# Designing a minibinder against a YcgL domain protein

The target is the YcgL domain-containing protein GH975_05280, from Gammaproteobacteria.

Target sequence: MKHLIQVFKSANKDEMYLYVEKSDGLKRVPDALMERFGKATSVMLLPLTDQRKLARADATEVLKQIDAQGFYLQMPPAKDDVMDETAKLYEEYCSKFDQDPELGGQSA

Starting binder sequence: SISFRVRRLSPDRVRVEARDADGRVVATVRMEREGDSYLIDMEFTGYRRLSREERARVLRRLSVRLARRALKRRGGPPFSRKDFMQLMVNVLNQ

The predicted pose of the binder on its target:
């Protein structure tokens, strides 16, 4: 089955995102959650299908919760080891991207 | 080593391929502008063959290339490069 997932960014909290089925939009998101989430800006559309097992494996929890309750809420990282490898790559990328326009020029 | 190729398919569509040292495609990401959002279609056919370090490099390089295309001057997306990177990391490397 083919799913089209819409991802919204929160106006109130950095790194907080809502994932929903595009056909449903935000209809199944509780009002109390929307109040905490704030203004939702659509930032990304993700087609997820059975044919893309690697992507679906990464998105299994997202799709499971969307099926069950109509949305998936991604919270900002909250681990004790504050900066996992993913967060470190993100921080390094943001720093370099703003200062180095040639980030896409070389492998390494 | 991993190589990357970017193809502009149209003013609103781009494809990025990552290939391993043998020339095999390990990831393909297609991005298409759709209003104020971006349709991102991803296929990972050999990502698991990569080491952790190689996966991080592929993710970073894919994200940088897609962010460049997503953040065109006029009519760019309603989100920052930071947001784009975070979402790509969450989707690709969960």
């Amino acid at each position: 089955m083919k799913h089209l997932i819409q991802v919204f960014k929160s106006a109130n909290k950095d790194e907080m995102y809502l994932y929903v089925e595009k056909s449903d939009g935000l209809k199944r998101v509780p009002d109390a959650l929307m109040e905490r989430f704030g203004k939702a800006t659509s930032v990304m559309l993700l087609p997820l299908t059975d044919q893309r097992k690697l992507a679906r494996a990464d998105a299994t929890e997202v799709l499971k919760q969307i099926d069950a309750q109509g949305f998936y809420l991604q919270m900002p990282p909250a681990k004790d080891d504050v900066m996992d490898e993913t967060a470190k790559l993100y921080e390094e990328y943001c720093s370099k991207f703003d200062q180095d326009p040639e980030l896409g020029g070389q492998s390494a | 080593s991993i190589s990357f190729r970017v193809r502009r398919l149209s003013p609103d569509r781009v494809r990025v391929e990552a290939r391993d040292a043998d020339g095999r495609v390990v990831a393909t990401v297609r991005m298409e502008r759709e209003g104020d959002s971006y349709l991102i279609d991803m296929e990972f056919t050999g990502y698991r063959r990569l080491s952790r370090e190689e996966r991080a490099r592929v993710l970073r390089r894919l994200s940088v290339r897609l962010a460049r295309r997503a953040l065109k001057r006029r009519g760019g997306p309603p989100f920052s490069r930071k947001d784009f990177m975070q979402l790509m990391v969450n989707v690709l490397n969960q």

Every structure and outcome here is a computer's prediction of the interface, and none comes from a laboratory measurement.

1. Will R81I+Q94N let the binder engage the target more strongly? Yes, more strongly, by prediction. The starting design has no reliable docked position, and this variant does. Binder I81, in the second helix, rests against target F97, while N94, at the binder's tip, makes backbone hydrogen bonds with target T60 and E61. Isoleucine plausibly suits an aromatic neighbor better than charged arginine, but the swaps arrive together, so neither can claim the credit. This variant becomes the baseline.

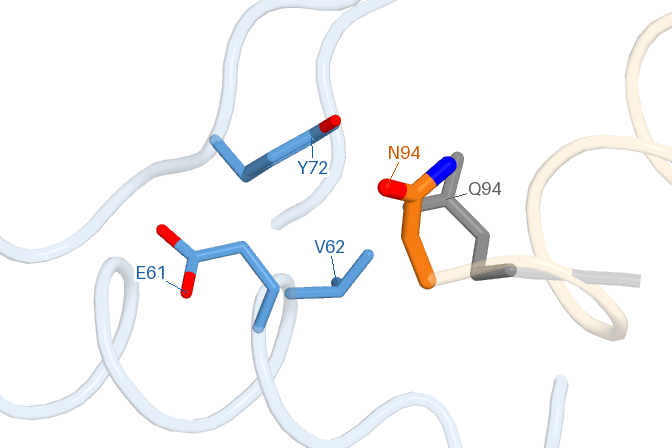
Q94N near target E61, V62 and Y72, with the old binder laid onto the new pose; in close-ups the old side chain is gray, the new one orange and target residues blue. Here and below, any dashes link polar atoms that lie close in one sampled model; only those that persist from model to model count as bonds in the text.

2. Does V89L weaken or strengthen the association with the target? It is predicted to do neither. Valine, in the second helix, has no consistent partner, whereas the longer leucine reaches target T86 and L89. However, the binder shifts, losing hydrogen bonds from its R65 to the target's L103 backbone and from its N90 to target Y19. Gain and loss may cancel, and the baseline stands.

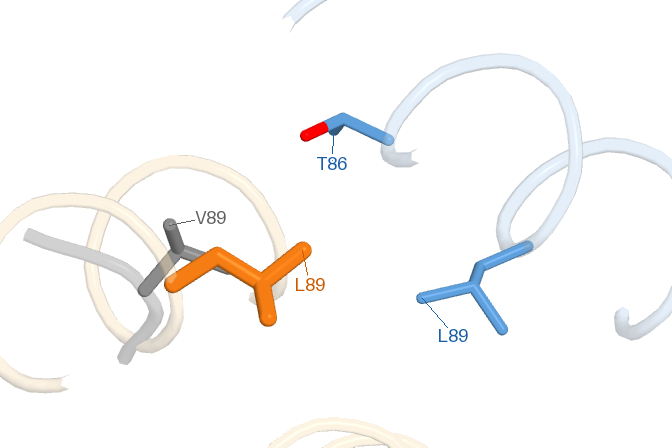
V89L with target T86 and L89.

3. Could you tell me whether R5S improves the binder's affinity? No, computed affinity is steady. Neither arginine nor serine at this spot in the first strand keeps contact with the target, so the lost charge apparently matters little. We keep R5.

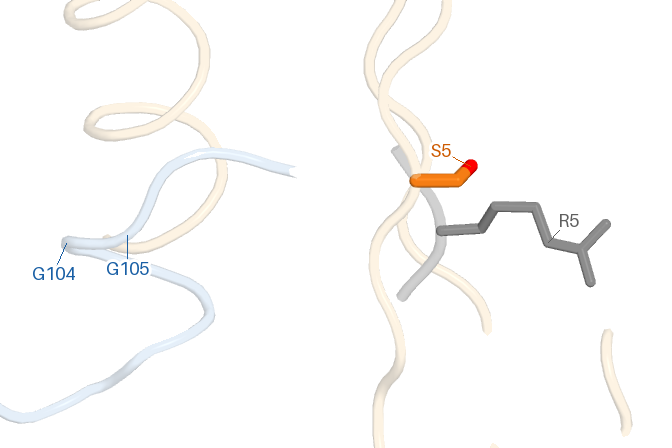
R5S with target G104 and G105.

4. Is N90Q expected to increase affinity? No, little change is expected. Binder N90, in the second helix, hydrogen-bonds to target Y19 and Q74. Glutamine, one carbon longer, still lies against Q74 but bonds to target Y72 instead. As the pose moves, binder I40 meets target L46 and binder R65 loses its bond. This looks like an even exchange, and N90 stays.

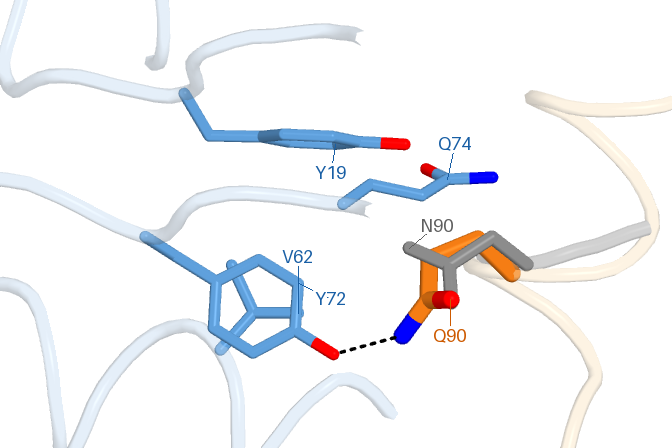
N90Q with target Y19, V62, Y72 and Q74.

5. Is the L39F+F44V+K82R+D83H variant going to bind worse? Yes, far worse in the prediction, with no dependable pose left. In the baseline's fourth strand, L39 sits against target L45 and P47, and F44 pairs its backbone with target A55 while touching A57. In the second helix, K82 forms a salt bridge with target E15, and D83 forms one with target K9 and hydrogen-bonds to Y17. Histidine removes the negative charge facing K9, a plausible cause, though any of the four swaps could contribute. None is kept.

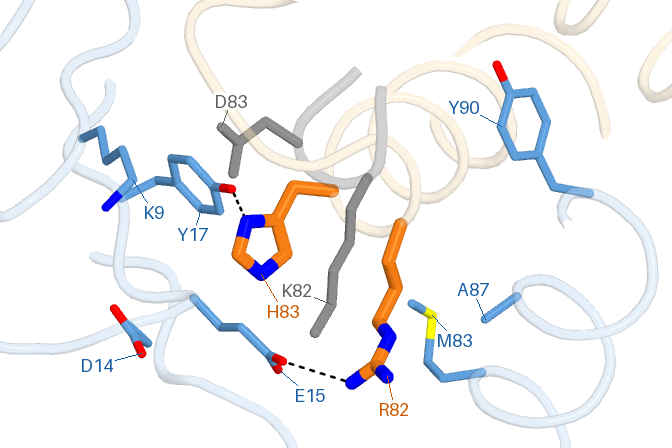
D83H and K82R with target K9, D14, E15, Y17, M83, A87 and Y90.

6. Will D36N+D83M give the binder a stronger hold? No, the modelled hold is weaker, and the docking becomes uncertain. Binder D36, in a loop, only grazes target S42. Binder D83 has more to lose, since methionine cannot replace its salt bridge to target K9 and is a poor hydrogen-bond partner for Y17. Suspicion falls on D83M, although it is not tested alone. The baseline holds.

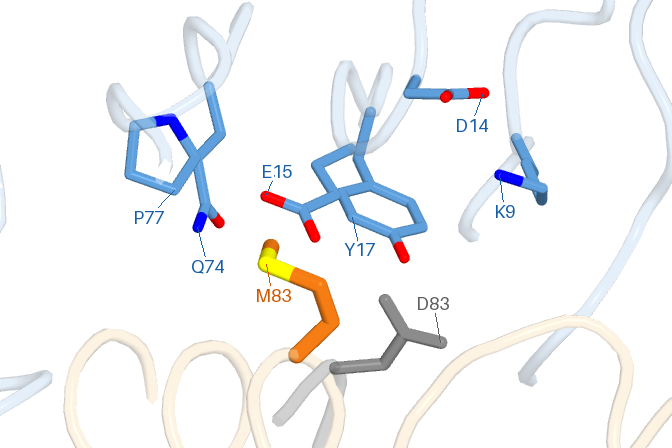
D83M with target K9, D14, E15, Y17, Q74 and P77.

7. Does M42A+L71F strengthen or weaken the association? It weakens the predicted association, leaving no trustworthy pose. Binder M42, in the fourth strand, touches target A57 and pairs with its backbone, while the binder's loop residue L71 has no regular partner. Alanine can still make backbone bonds, so lost side-chain packing or a disturbed binder fold may be responsible. The contacts cannot decide, and both swaps are dropped.

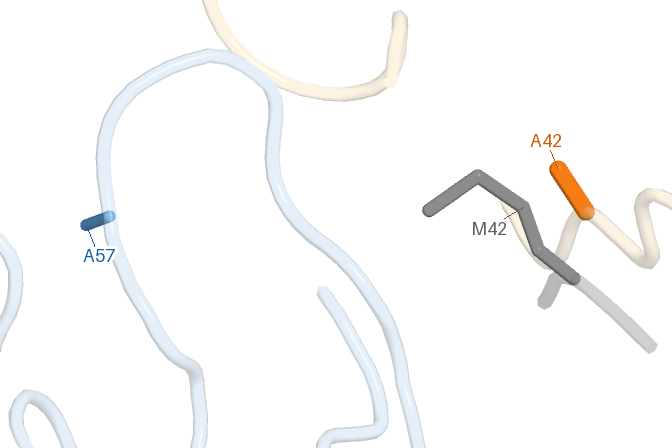
M42A with target A57.

8. Can you say whether E34Q+R60G+K82G+D83S improves affinity? No, predicted affinity drops sharply, and the binder finds no settled position. In the baseline, E34 in the third strand touches target L45, and R60 in the first helix touches target L89. The swaps at binder 82 and 83 remove both salt bridges, to target E15 and K9. Two flexible glycines also enter helices, which they tend to destabilize. With so many possible causes, we blame no single swap and keep none.

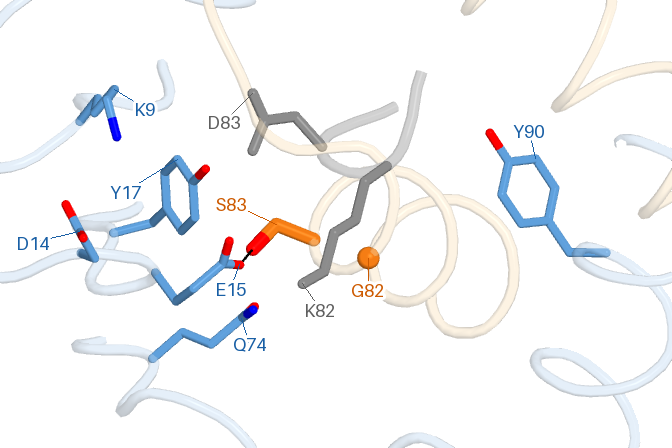
D83S and K82G with target K9, D14, E15, Y17, Q74 and Y90.

9. Should we expect R65E+M85A to raise affinity? No, a decrease is expected, along with an unreliable pose. Binder R65, in the first helix, donates a hydrogen bond to the target's L103 backbone, which glutamate cannot do. Binder M85, in the second helix, just brushes target Y90. Yet variants 2 and 4 lose that same bond without penalty, so the charge reversal or the smaller side chain at 85 may matter more. The baseline is unchanged.

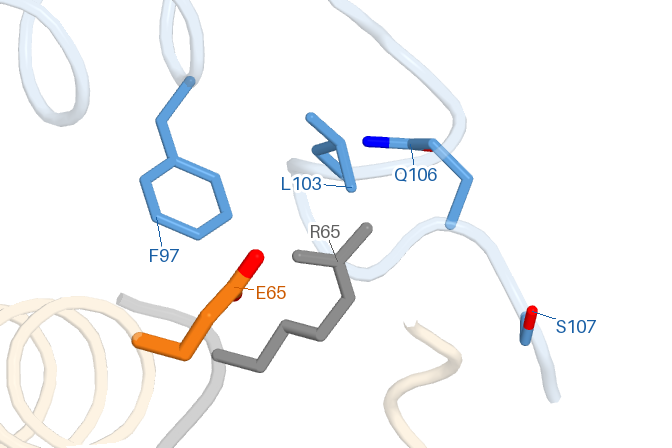
R65E with target F97, L103, Q106 and S107.

10. Is T45N+L71R+I81L+D83N going to bind the target worse? Yes, it is computed to be worse, with no convincing placement. The binder's loop residues T45 and L71 have no lasting target contacts, while its I81 rests on target F97. Asparagine at 83 keeps roughly the shape of aspartate but lacks the charge that pairs with target K9. Four replacements of D83 now accompany a poorer result, which suggests the charge matters, though each comes with other swaps. We leave this variant behind.

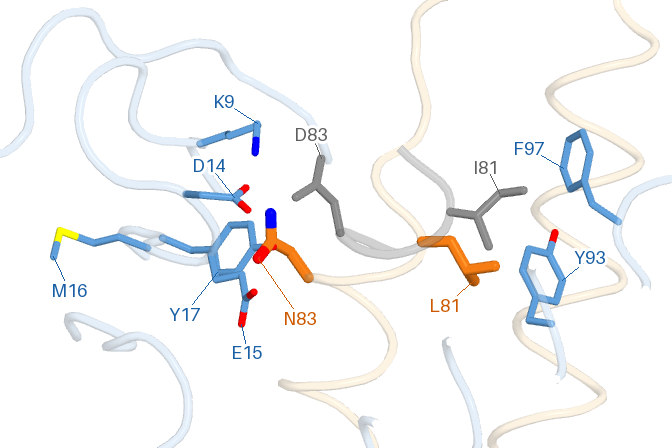
D83N and I81L, with the variant laid onto the earlier design's pose, near target K9, D14, E15, M16, Y17, Y93 and F97.

11. Will L87V let the binder engage more strongly? Yes, the prediction is for stronger engagement. Leucine and valine, in the second helix, both nestle against target V7, Y17, Y19 and M44, a largely hydrophobic patch of the target's sheet. Elsewhere, binder I40 gains contact with target L46, binder N94 gains a backbone bond with target V62, and binder R65 loses its bond. The smaller valine may let the binder seat itself better while still covering the patch. This lone swap joins the baseline.

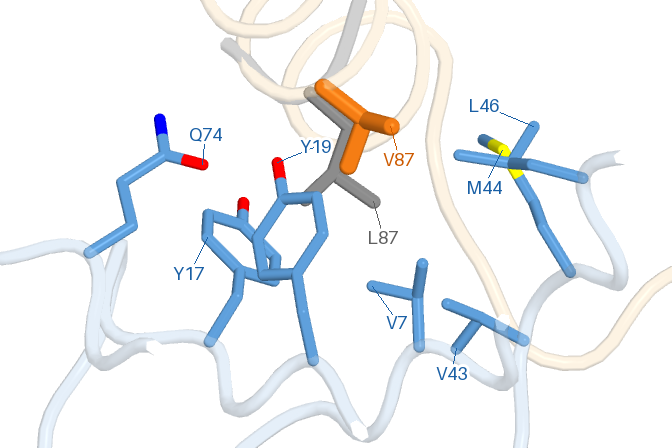
L87V with target V7, Y17, Y19, V43, M44, L46 and Q74.

12. Does S37T+Q86N weaken or strengthen the association? It strengthens it in the model. In the binder's fourth strand, S37 hydrogen-bonds to target S42 and the M44 backbone. Threonine bonds to the backbone of both V43 and M44 and, with its extra methyl group, also packs against target L45. In the second helix, N86 retains glutamine's contacts with target E15, Y17 and Q74 and adds a hydrogen bond to Y17. Either swap could account for the gain, and both go forward.

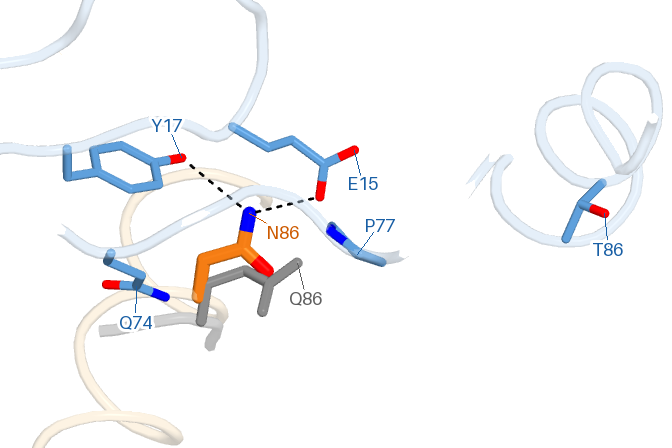
Q86N with target E15, Y17, Q74, P77 and T86.

13. Would you tell me whether Y38W+D41N+F84R+N94F improves affinity? No, modelled affinity falls steeply, and the pose is no longer credible. In the baseline, Y38 pairs its backbone with target L45, D41 touches target P47, F84 lies on target M44, and N94 makes backbone bonds with target E61 and V62. Arginine at 84 would put a charge against a greasy methionine, and the larger rings at 38 and 94 might crowd the backbone pairing. These are guesses about a combined change, which is discarded.

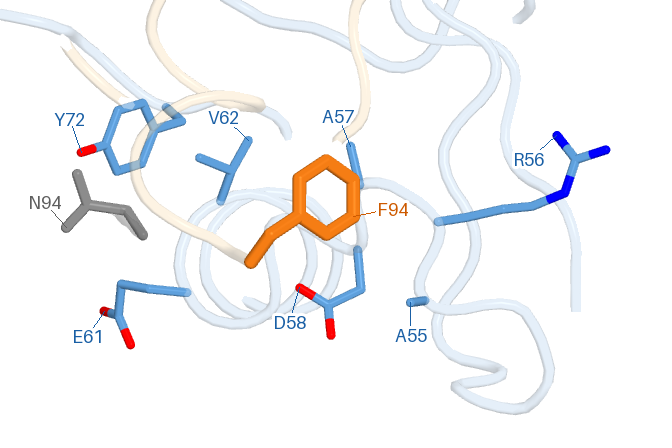
N94F, with the variant laid onto the earlier design's pose, near target A55, R56, A57, D58, E61, V62 and Y72.

14. Is M42W expected to increase affinity? No, essentially no change is expected. In the present baseline, binder M42 no longer keeps a target contact. The broad tryptophan ring reaches target L46, L48 and R56, and the pose shifts. The contacts do not explain why this extra packing brings no benefit. M42 remains.

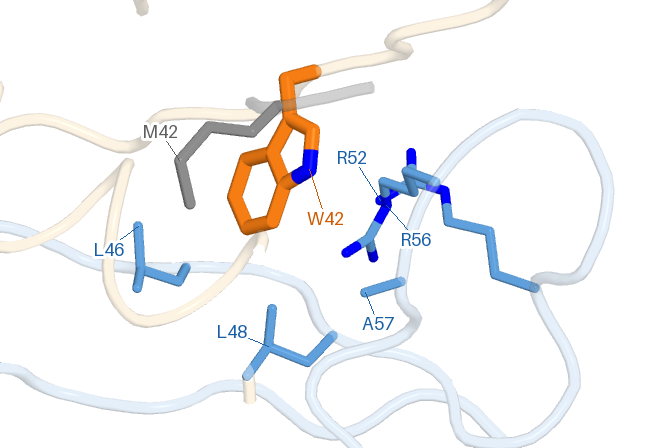
M42W with target L46, L48, R52, R56 and A57.

15. Is F44Y+P78E+N86R+V89L going to bind worse? No, it is predicted to bind better. Binder R86 trades asparagine's hydrogen bonds to target E15 and Y17 for a salt bridge with E15, packs along E15, Y17 and P77, and keeps the backbone bond to Q74. Binder Y44 skims target A55, where phenylalanine has no steady partner. The binder's loop loses contact with target V43 as P78 becomes glutamate, and neither residue at binder 89 holds a contact. Arginine facing an acidic loop is a tempting explanation, but the pose moves and no swap is isolated. All four enter the baseline.

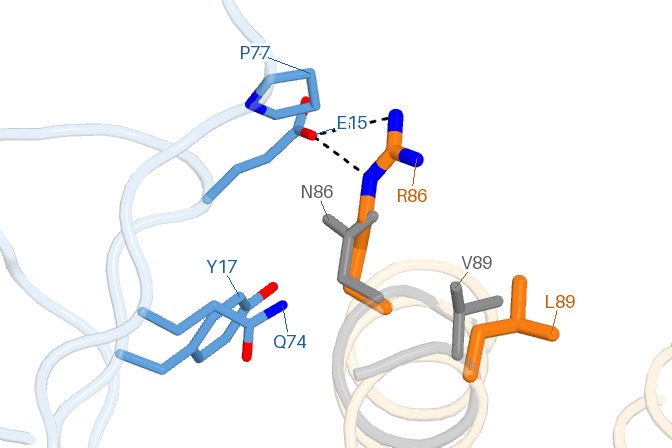
N86R and V89L with target E15, Y17, Q74 and P77.

16. Will L62I+V91I tighten the binder's grip? No, the computed grip is about the same. Position 62, in the binder's first helix, makes no steady contact with either residue. In the second helix, V91 lightly touches target Y19, L46, L48, A57 and A59, and the larger isoleucine packs properly against all but A57. The binder shifts, however, and its F84 leaves target M44, perhaps offsetting the gain. Neither swap is adopted.

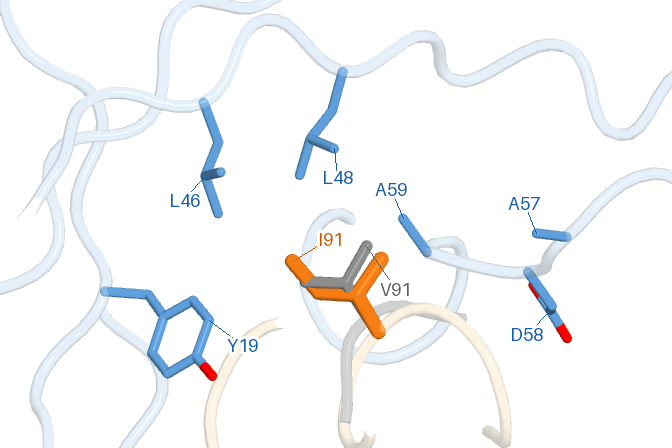
V91I with target Y19, L46, L48, A57, D58 and A59.

17. Does L39R+T45R+R86N+V91I strengthen or weaken the association? Neither, as predicted. Binder R39 keeps leucine's contact with target P47 but loses L45, and position 45 in the binder's loop stays without a partner. Binder N86 restores hydrogen bonds to target E15 and Y17 in place of the salt bridge. Binder I91 packs on target Y19, L46 and L48, and again the pose shifts and F84 parts from target M44. The level result cautions us against crediting arginine 86 alone for variant 15. The baseline stays.

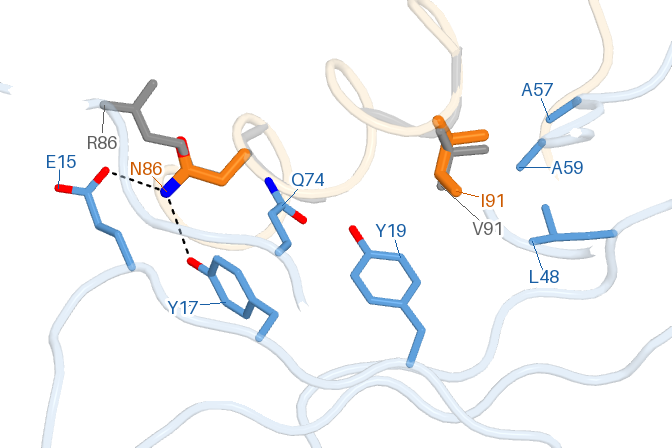
R86N and V91I with target E15, Y17, Y19, L48, A57, A59 and Q74.

18. May I ask whether I40V improves affinity? No, predicted affinity holds steady. Both side chains, in the binder's fourth strand, pack on target M44 and L46, and the backbone pairing with target L45 survives. With a shift in pose, binder Y44 meets target R56, and binder R48 gains a salt bridge to target D58 but also approaches the like-charged R52. Attraction and repulsion may balance. We keep I40.

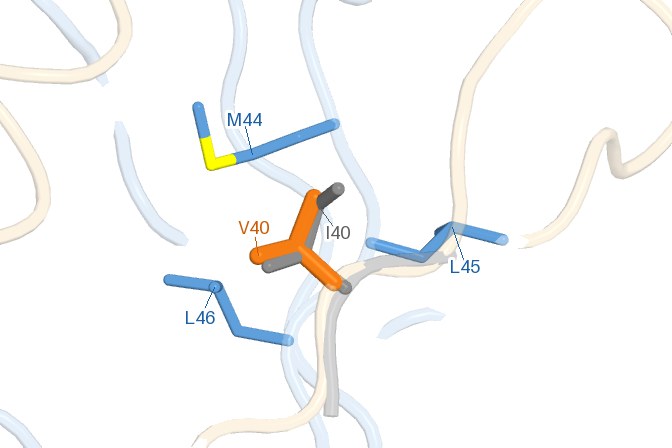
I40V with target M44, L45 and L46.

The best design overall is variant 15, which carries R81I+Q94N+L87V+S37T+F44Y+P78E+Q86R+V89L relative to the start. Its predicted binding is far better than the starting design's, and its interface is modelled with confidence.

Final binder sequence: SISFRVRRLSPDRVRVEARDADGRVVATVRMEREGDTYLIDMEYTGYRRLSREERARVLRRLSVRLARRALKRRGGPEFSIKDFMRVMLNVLNN

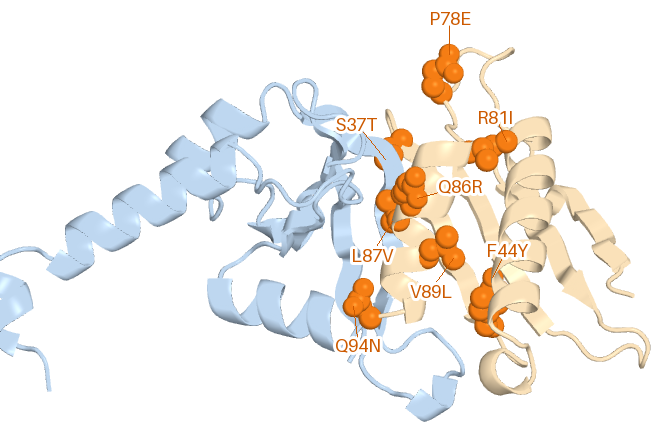
The final complex, with the target pale blue, the binder pale orange and side chains that differ from the start as orange spheres.

So what does this target want from a binder? The predictions favor a strand laid along the target's own, with binder Y38 and I40 pairing their backbones with target L45. A small hydroxyl side chain at binder 37 bonds to the target backbone at V43 and M44, and hydrophobic residues at 39 and 40 cover target M44 through P47. Valine serves about as well as isoleucine at 40. Nearby, binder D41 forms a salt bridge with target R56.

They also favor a helix across the target's sheet. Binder 87 does better as compact valine than as leucine against target V7, Y17, Y19 and M44, with binder F84 also covering M44. Polar partners surround this patch: binder D83 for target K9 and Y17, binder K82 for target D14 and E15, arginine or asparagine at 86 for target E15 and Y17, and an amide at 90 near target Q74. At the end of the helix, binder L92 rests on target A57, and binder N94 bonds to the backbone of target T60 and E61.

The predictions argue against removing the acid at binder 83, putting glycines in the helices or placing a charge at 84, although all of that evidence comes from combined swaps. They give no reward for extra bulk at binder 42 or 91, where added contacts leave the expected affinity about where it was.